The target was a PAS domain-containing protein from Erythrobacteraceae: MGDGGIDQGQLDRLFTSALEAAVARIEKDGHFFPLVFELRANGIIHNLAVLDLAPINGSEGVRERLAELLRPRAESGKIHAVAIVLHRPSEKAFCVQMRASNYSRDIEVPFSIGVEGLIRRRRRVTLGDFTAEQATNAIF

The starting design was a 77-residue minibinder: MELTPDQRSDYEFARDALAIIRREAEAVIAAGKKPRKLVLVMSFVEAGNGEDEFYEVDPDNGNYEEVLEEVREALLQ

The predicted pose of the binder on its target:
């Protein structure tokens, strides 16, 4: 059990899981509620409740509520990292917020939706270039 | 039957999420407004391996305890 640190391989697994789930939900439903993925102390990635926390004042309200929910879990040592995925339909993107004791970045993922087949219409997501920026760590 | 530690952790997440929803709905009601119905979505398996469970939360109905019991029952499947 580490000092709350997490290696890059575990962070990559967590990000990939969150990214794939977001793409799958956009392809299936065209949208998704906020997704929360925990990397738990036993090394398992667990997809948690996704809440319709429709923000009174946009995405900042959702961020604050999720931090309130997740902070005790981080403080108790139950989780080593989280990925929070927020859909931003007006910006044609989603954001993956990665948080661990020594890592706190928001990764912007632009995407576009194509439709395949005239008879069997299916959404296909194409990802653009990712950009990442440092973010305040309100969880760890 | 009792929840395993992992199931209990999921249950506690749902309980605490419902508490936030309740607190905010009560503030909306106190401001003289009607709270919206909300959907709690839970996944009880590893990422990508399970189906999402959808629970309608109706603050006007105050069905928080009912929703939490449904979550517990789903976890015990």
């Amino acid at each position: 059990m580490g000092d709350g640190g997490i290696d890059q391989g575990q962070l990559d697994r967590l990000f990939t899981s969150a990214l794939e789930a977001a793409v799958a939900r956009i392809e299936k439903d065209g949208h998704f509620f906020p997704l929360v993925f925990e990397l738990r102390a036993n090394g398992i990635i667990h997809n948690l409740a996704v809440l319709d926390l429709a923000p009174i004042n946009g995405s900042e309200g959702v961020r604050e509520r999720l931090a309130e929910l997740l902070r005790p879990r981080a403080e108790s040592g139950k989780i080593h990292a989280v990925a929070i995925v927020l859909h931003r339909p007006s910006e044609k993107a989603f954001c993956v917020q990665m948080r661990a004791s020594n890592y706190s970045r928001d990764i912007e993922v632009p995407f576009s939706i194509g439709v395949e087949g005239l008879i069997r219409r299916r959404r296909r997501v194409t990802l653009g270039d990712f950009t990442a920026e440092q973010a305040t760590n309100a969880i760890f | 039957m009792e929840l395993t530690p992992d199931q209990r952790s999921d249950y506690e997440f749902a309980r605490d999420a419902l508490a936030i929803i309740r607190r905010e709905a009560e503030a909306v009601i106190a401001a003289g407004k009607k709270p919206r119905k909300l959907v709690l979505v839970m996944s009880f398996v590893e990422a990508g391996n399970g189906e999402d469970e959808f629970y309608e939360v109706d603050p006007d109905n105050g069905n928080y305890e009912e929703v939490l019991e449904e979550v517990r029952e789903a976890l015990l499947q």

The site combined a helical face of the target, carrying Arg65, Glu68, Leu69 and Arg73, with a strand running from Ile44 to Leu51. The binder laid its first helix across both and paired its first strand with the target's backbone. All structures and outcomes here are predictions from a model, and none was checked by experiment.

Round 1 tried S9E in the first helix, where Ser9 made hydrogen bonds to the target's Arg73, including one involving the backbone. The modelled interface was about as good as before, and the start remained the working design. Glu9 kept the backbone bond and formed a salt bridge with the target's Lys78, apparently an even trade for the other bond.

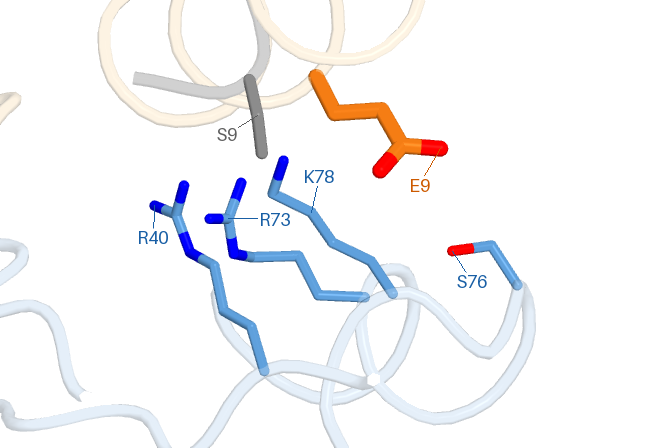
S9E beside the target's Arg73 and Lys78, with the old side chain in gray, the new one in orange and target residues in blue. In every panel, a dashed line is a polar contact in that particular model; the text counts only contacts that most of the models share.

Round 2 made S43N at a loop serine that rested against the target's Asn47. The edit was predicted to strengthen binding and entered the working design. Asn43 touched the same residue, while the binder's Phe54 gained contact with the target's Phe33 and its Arg23 no longer sat near the target's like-charged Arg65. The benefit may therefore have come from small adjustments elsewhere.

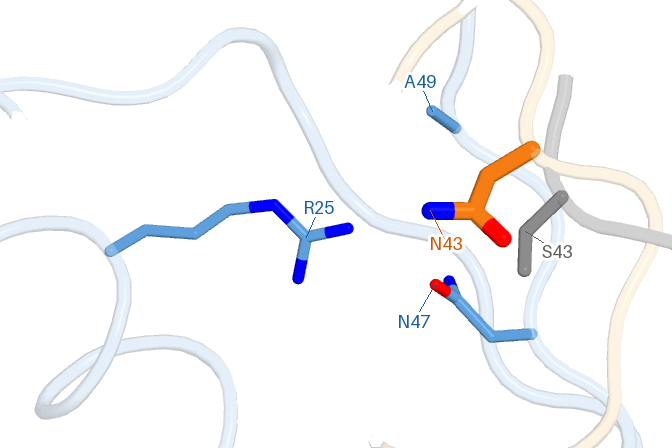
S43N with the target's Arg25, Asn47 and Ala49.

In round 3, L40I changed a first-strand leucine that lay against the target's Leu51. The variant was level by the score and was not kept. Isoleucine, which branches closer to the backbone, only grazed Leu51, suggesting that close packing here mattered little.

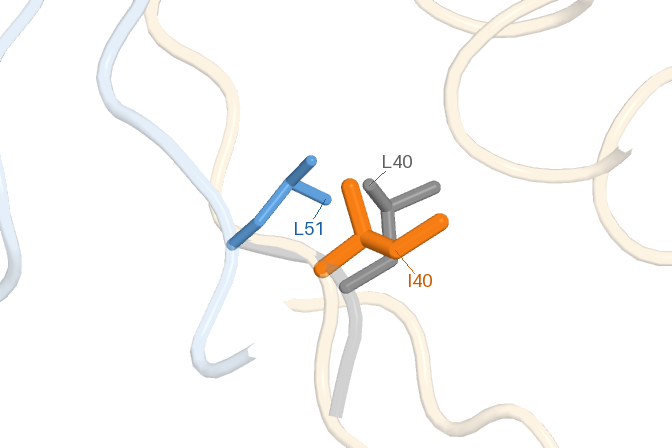
L40I next to the target's Leu51.

Round 4 lengthened an acidic loop residue with D52E. The binder's Asp52 had formed a salt bridge with the target's Arg25. The modelled interface deteriorated. Glu52 preserved the bridge, but the binder's Asp6, Asp10 and Phe54 lost interactions with the target's Arg40, His46 and Phe33, respectively. Accommodating the extra methylene may have nudged the binder away from those partners.

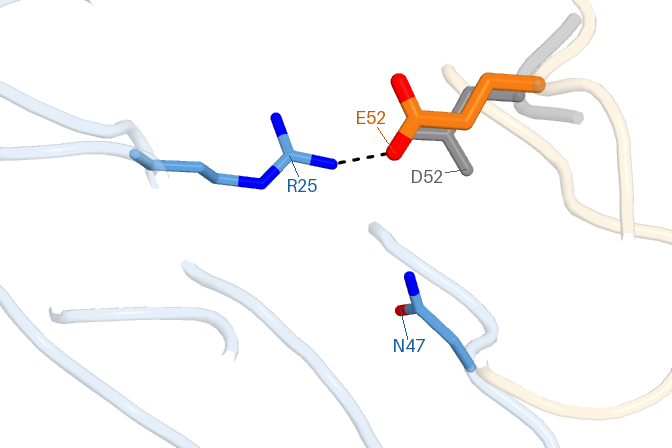
D52E near the target's Arg25 and Asn47, with the old binder laid onto the new pose.

Round 5 applied S9E with Asn43 now present, again replacing a serine hydrogen-bonded to the target's Arg73. The result was inferior to the working design by the score. Glu9 paired with the target's Lys78, but the binder's Glu12 lost its own bridge to that lysine, and Phe54 left the target's Phe33. In this background the two glutamates may have competed for one partner.

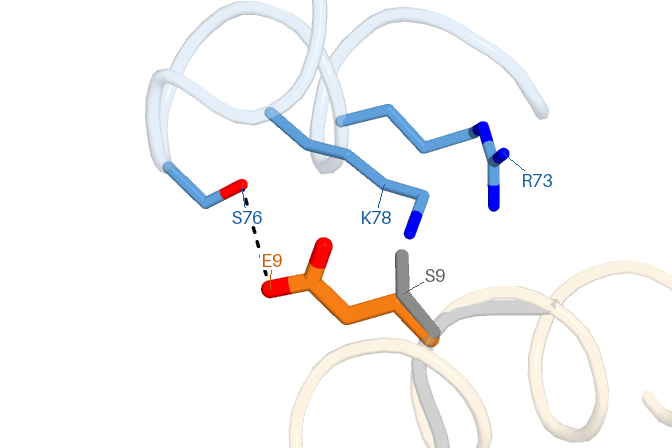
S9E with the target's Arg73, Ser76 and Lys78, the old binder superimposed on the new pose.

Round 6 introduced V39R in the first strand, where Val39 lightly touched the target's Leu51 and Asp52. Binding was predicted to weaken. Arg39 ended up near the target's Lys28, the pose shifted, and the acidic residues of the first helix lost or exchanged partners. Repulsion between the positive side chains was a plausible cause, as was the added bulk.

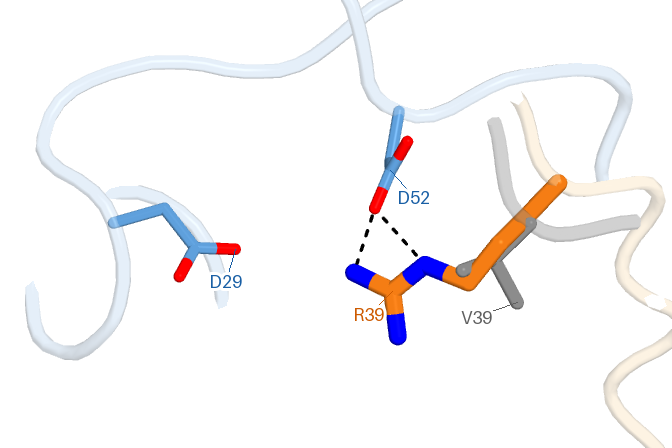
V39R with the target's Asp29 and Asp52, the old binder overlaid on the new pose.

In round 7, S9A removed the hydroxyl from the serine that bonded to the target's Arg73. Predicted binding was essentially unchanged, and serine stayed. Ala9 retained the backbone hydrogen bond, and the binder's Arg36 gained a salt bridge with the target's Asp52. The hydroxyl appeared dispensable.

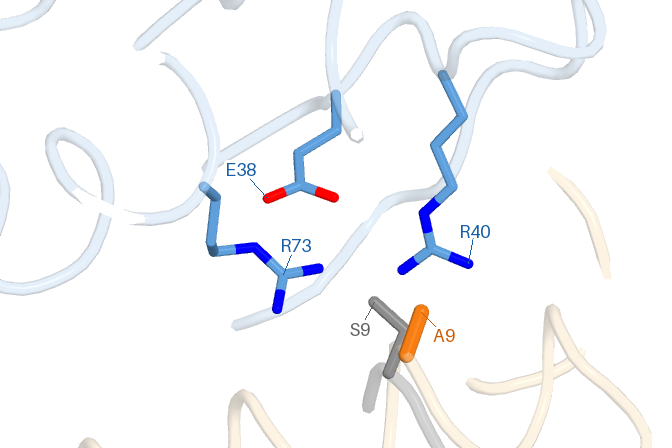
S9A among the target's Glu38, Arg40 and Arg73.

Round 8 reversed a charge in the first helix with E24K. Glu24 had leaned on the target's Ile56 and paired with its Arg65. By the score, the variant roughly matched the working design, which was retained. Lys24 gave up both contacts and merely brushed the target's Glu68, so glutamate's interactions here seemed to have offered little net benefit.

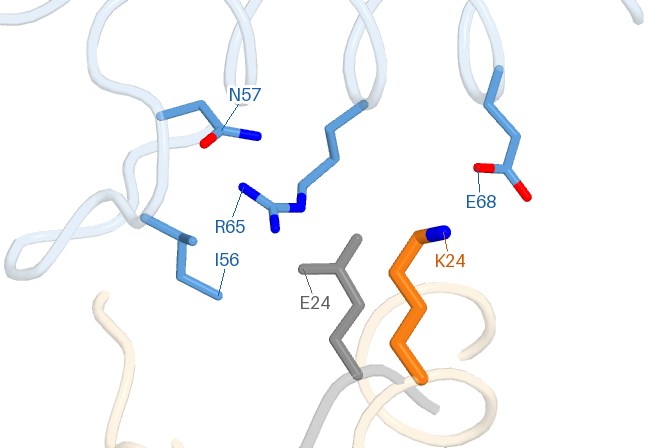
E24K with the target's Ile56, Arg65 and Glu68.

Round 9 tested M42F at a strand methionine in marginal contact with the target's Leu48 and Ala49. The modelled interface held steady, and the edit was left out. Phe42 only skimmed Ala49, and presumably the aromatic ring found no pocket to fill.

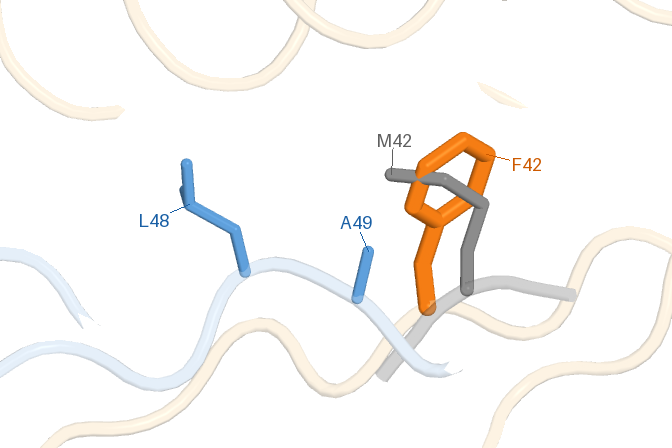
M42F opposite the target's Leu48 and Ala49.

Round 10 made R23N in the first helix, where Arg23 formed a salt bridge with the target's Glu68. This was predicted to weaken binding. Asn23 had no stable contact with the target, and further along the helix the binder's Asp6 switched from the target's Arg40 to Lys78. The long, positive arginine had probably helped hold the helix in position.

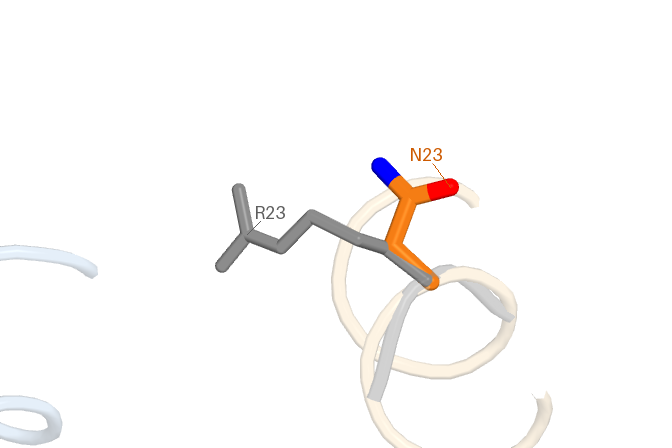
R23N with the old binder laid onto the new pose and no target residue near enough to draw.

Round 11 used R23H to replace the same arginine, the partner of the target's Glu68. The modelled interface deteriorated sharply. His23 made only glancing contact with the target's Arg65, the pose moved, and the helix's salt bridges rearranged. Histidine is short and mostly uncharged, so like asparagine it probably could not stand in for arginine. The contacts did not clearly explain why it fared so poorly.

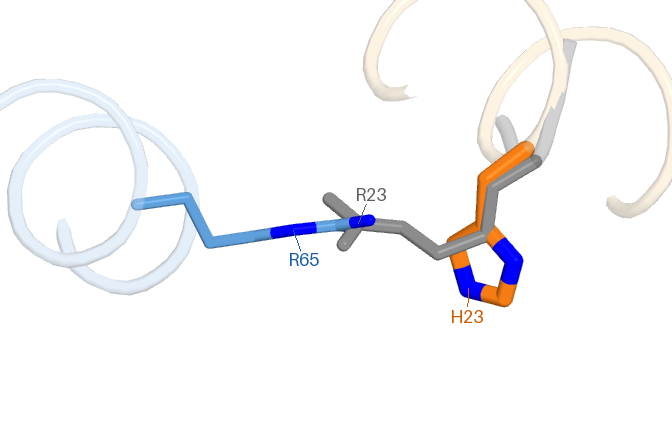
R23H near the target's Arg65, with the old binder superimposed on the new pose.

In round 12, E24D shortened the glutamate that touched the target's Ile56 and bridged to its Arg65. The modelled interface improved, and the edit joined S43N in the working design. Asp24 kept the salt bridge without the Ile56 contact, while the binder's Phe13 exchanged the target's Val50 for Ala49. Since lysine had been tolerated here, charge alone was an unlikely explanation. The shorter acid may have met Arg65 while letting the helix sit more comfortably.

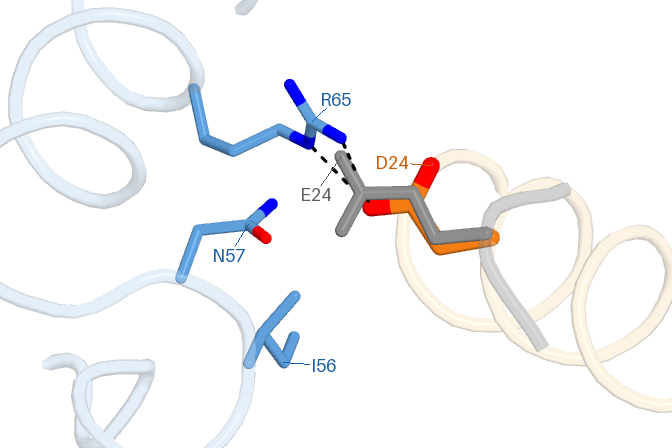
E24D with the target's Ile56, Asn57 and Arg65.

Round 13 tried I20L at a helix position nestled against the target's Arg65, Glu68 and Leu69. Neither version was clearly superior by the score, so isoleucine remained. Leu20 touched the same residues, which suggested that this patch accepted an aliphatic side chain of that size with either branching pattern.

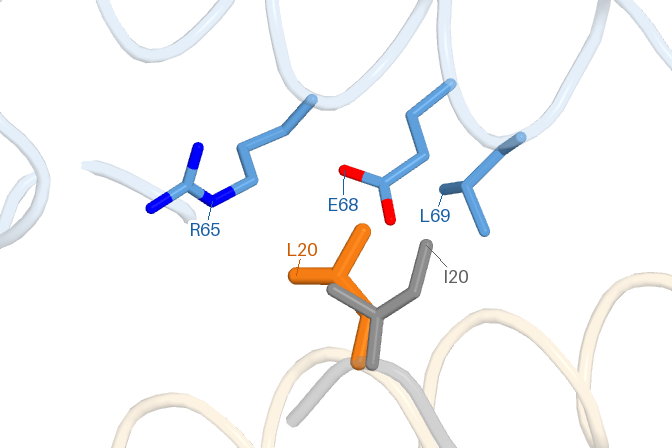
I20L against the target's Arg65, Glu68 and Leu69.

Round 14 placed F54E in the second strand, where Phe54 lay against the target's Phe33. Little change in binding was predicted, and phenylalanine was retained. Glu54 found no lasting partner, but the binder's Asp24 and Leu40 gained packing with the target's Arg65 and Leu51, respectively. Either these gains compensated or the aromatic contact had been worth little.

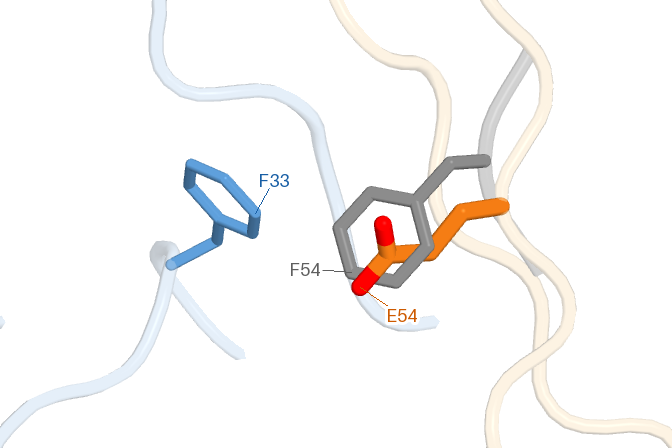
F54E beside the target's Phe33.

Round 15 brought D6P near the start of the first helix. Asp6 had made a salt bridge and a backbone hydrogen bond with the target's Arg40, plus a hydrogen bond to its Asn42. The modelled interface neither improved nor deteriorated appreciably, and Asp6 stayed. Pro6 scarcely reached Arg40. Proline is often tolerated in a helix's first turn, and the lost polar contacts may have been too exposed to contribute much.

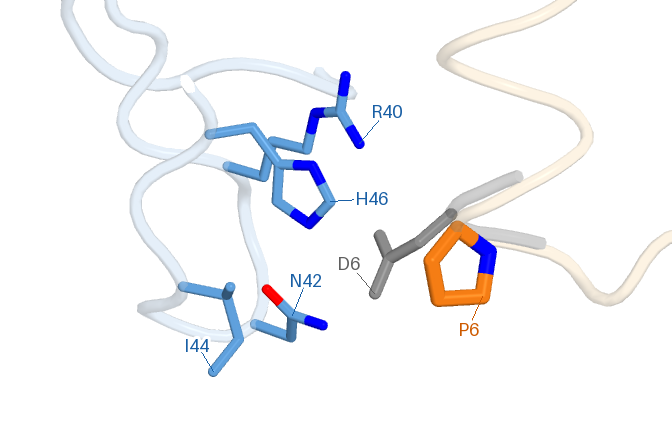
D6P with the target's Arg40, Asn42, Ile44 and His46.

In round 16, F13Y added a hydroxyl to the ring that sat among the target's Leu48, Ala49, Leu69 and Arg73. The variant was comparable by the score and was not adopted. Tyr13 occupied much the same place, touching the target's Val50 in place of Ala49. The ring shared by both residues probably supplied the useful packing.

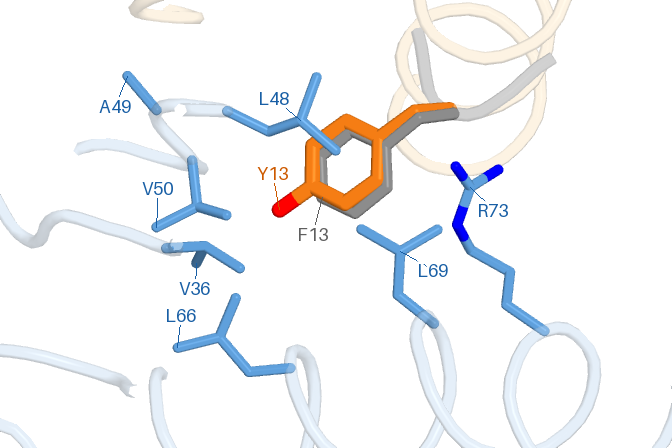
F13Y among the target's Leu48, Ala49, Val50, Leu69 and Arg73.

Round 17 repeated D52E with Asp24 now in place, at the loop aspartate paired with the target's Arg25. It proved inferior by the score. Glu52 kept the salt bridge and also packed against Arg25, so the contacts did not account for the loss. Together with round 4, the result suggested that this loop suited the shorter acid.

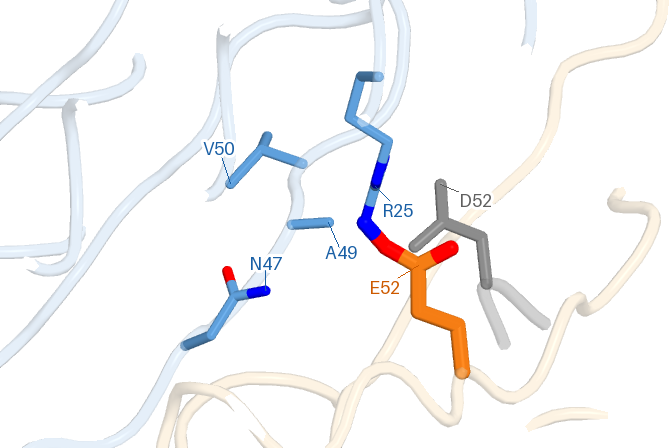
D52E with the target's Arg25, Asn47, Ala49 and Val50.

The best design overall was S43N+E24D, far superior to the start by the score and with a confidently predicted interface: MELTPDQRSDYEFARDALAIIRRDAEAVIAAGKKPRKLVLVMNFVEAGNGEDEFYEVDPDNGNYEEVLEEVREALLQ

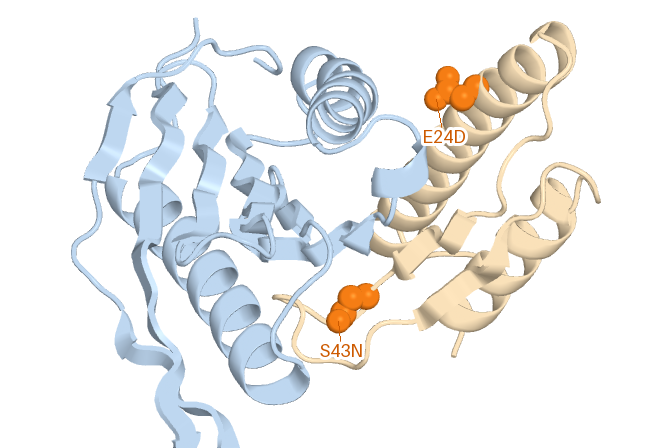
The whole final complex, with the target in pale blue, the binder in pale orange and the side chains that differ from the start as orange spheres.

For this target, the predictions favored a helix with a hydrophobic face bordered by complementary charges. The binder's Phe13, Ala17 and Ile20 gathered around the target's Leu69, Ile21 covered the target's Leu53, and Val41 and Ala47 made backbone hydrogen bonds to the target's Val50 and Ile45. Position 13 accepted either aromatic residue tried, and position 20 either aliphatic one.

The clearest preferences were for polar side chains of particular lengths: arginine at binder position 23 to reach the target's Glu68, and aspartates at 24 and 52 to meet its Arg65 and Arg25. Asparagine was favored over serine at 43, perhaps indirectly, since it was not among the final design's main contacts. Binder positions 6, 40, 42 and 54 each tolerated the replacement tried, and a small residue sufficed at 9. The predictions argued against short, neutral residues at 23, glutamate at 52, arginine at 39 near the target's Lys28 and, once Asn43 was present, glutamate at 9, where the binder's Glu12 already engaged the target's Lys78.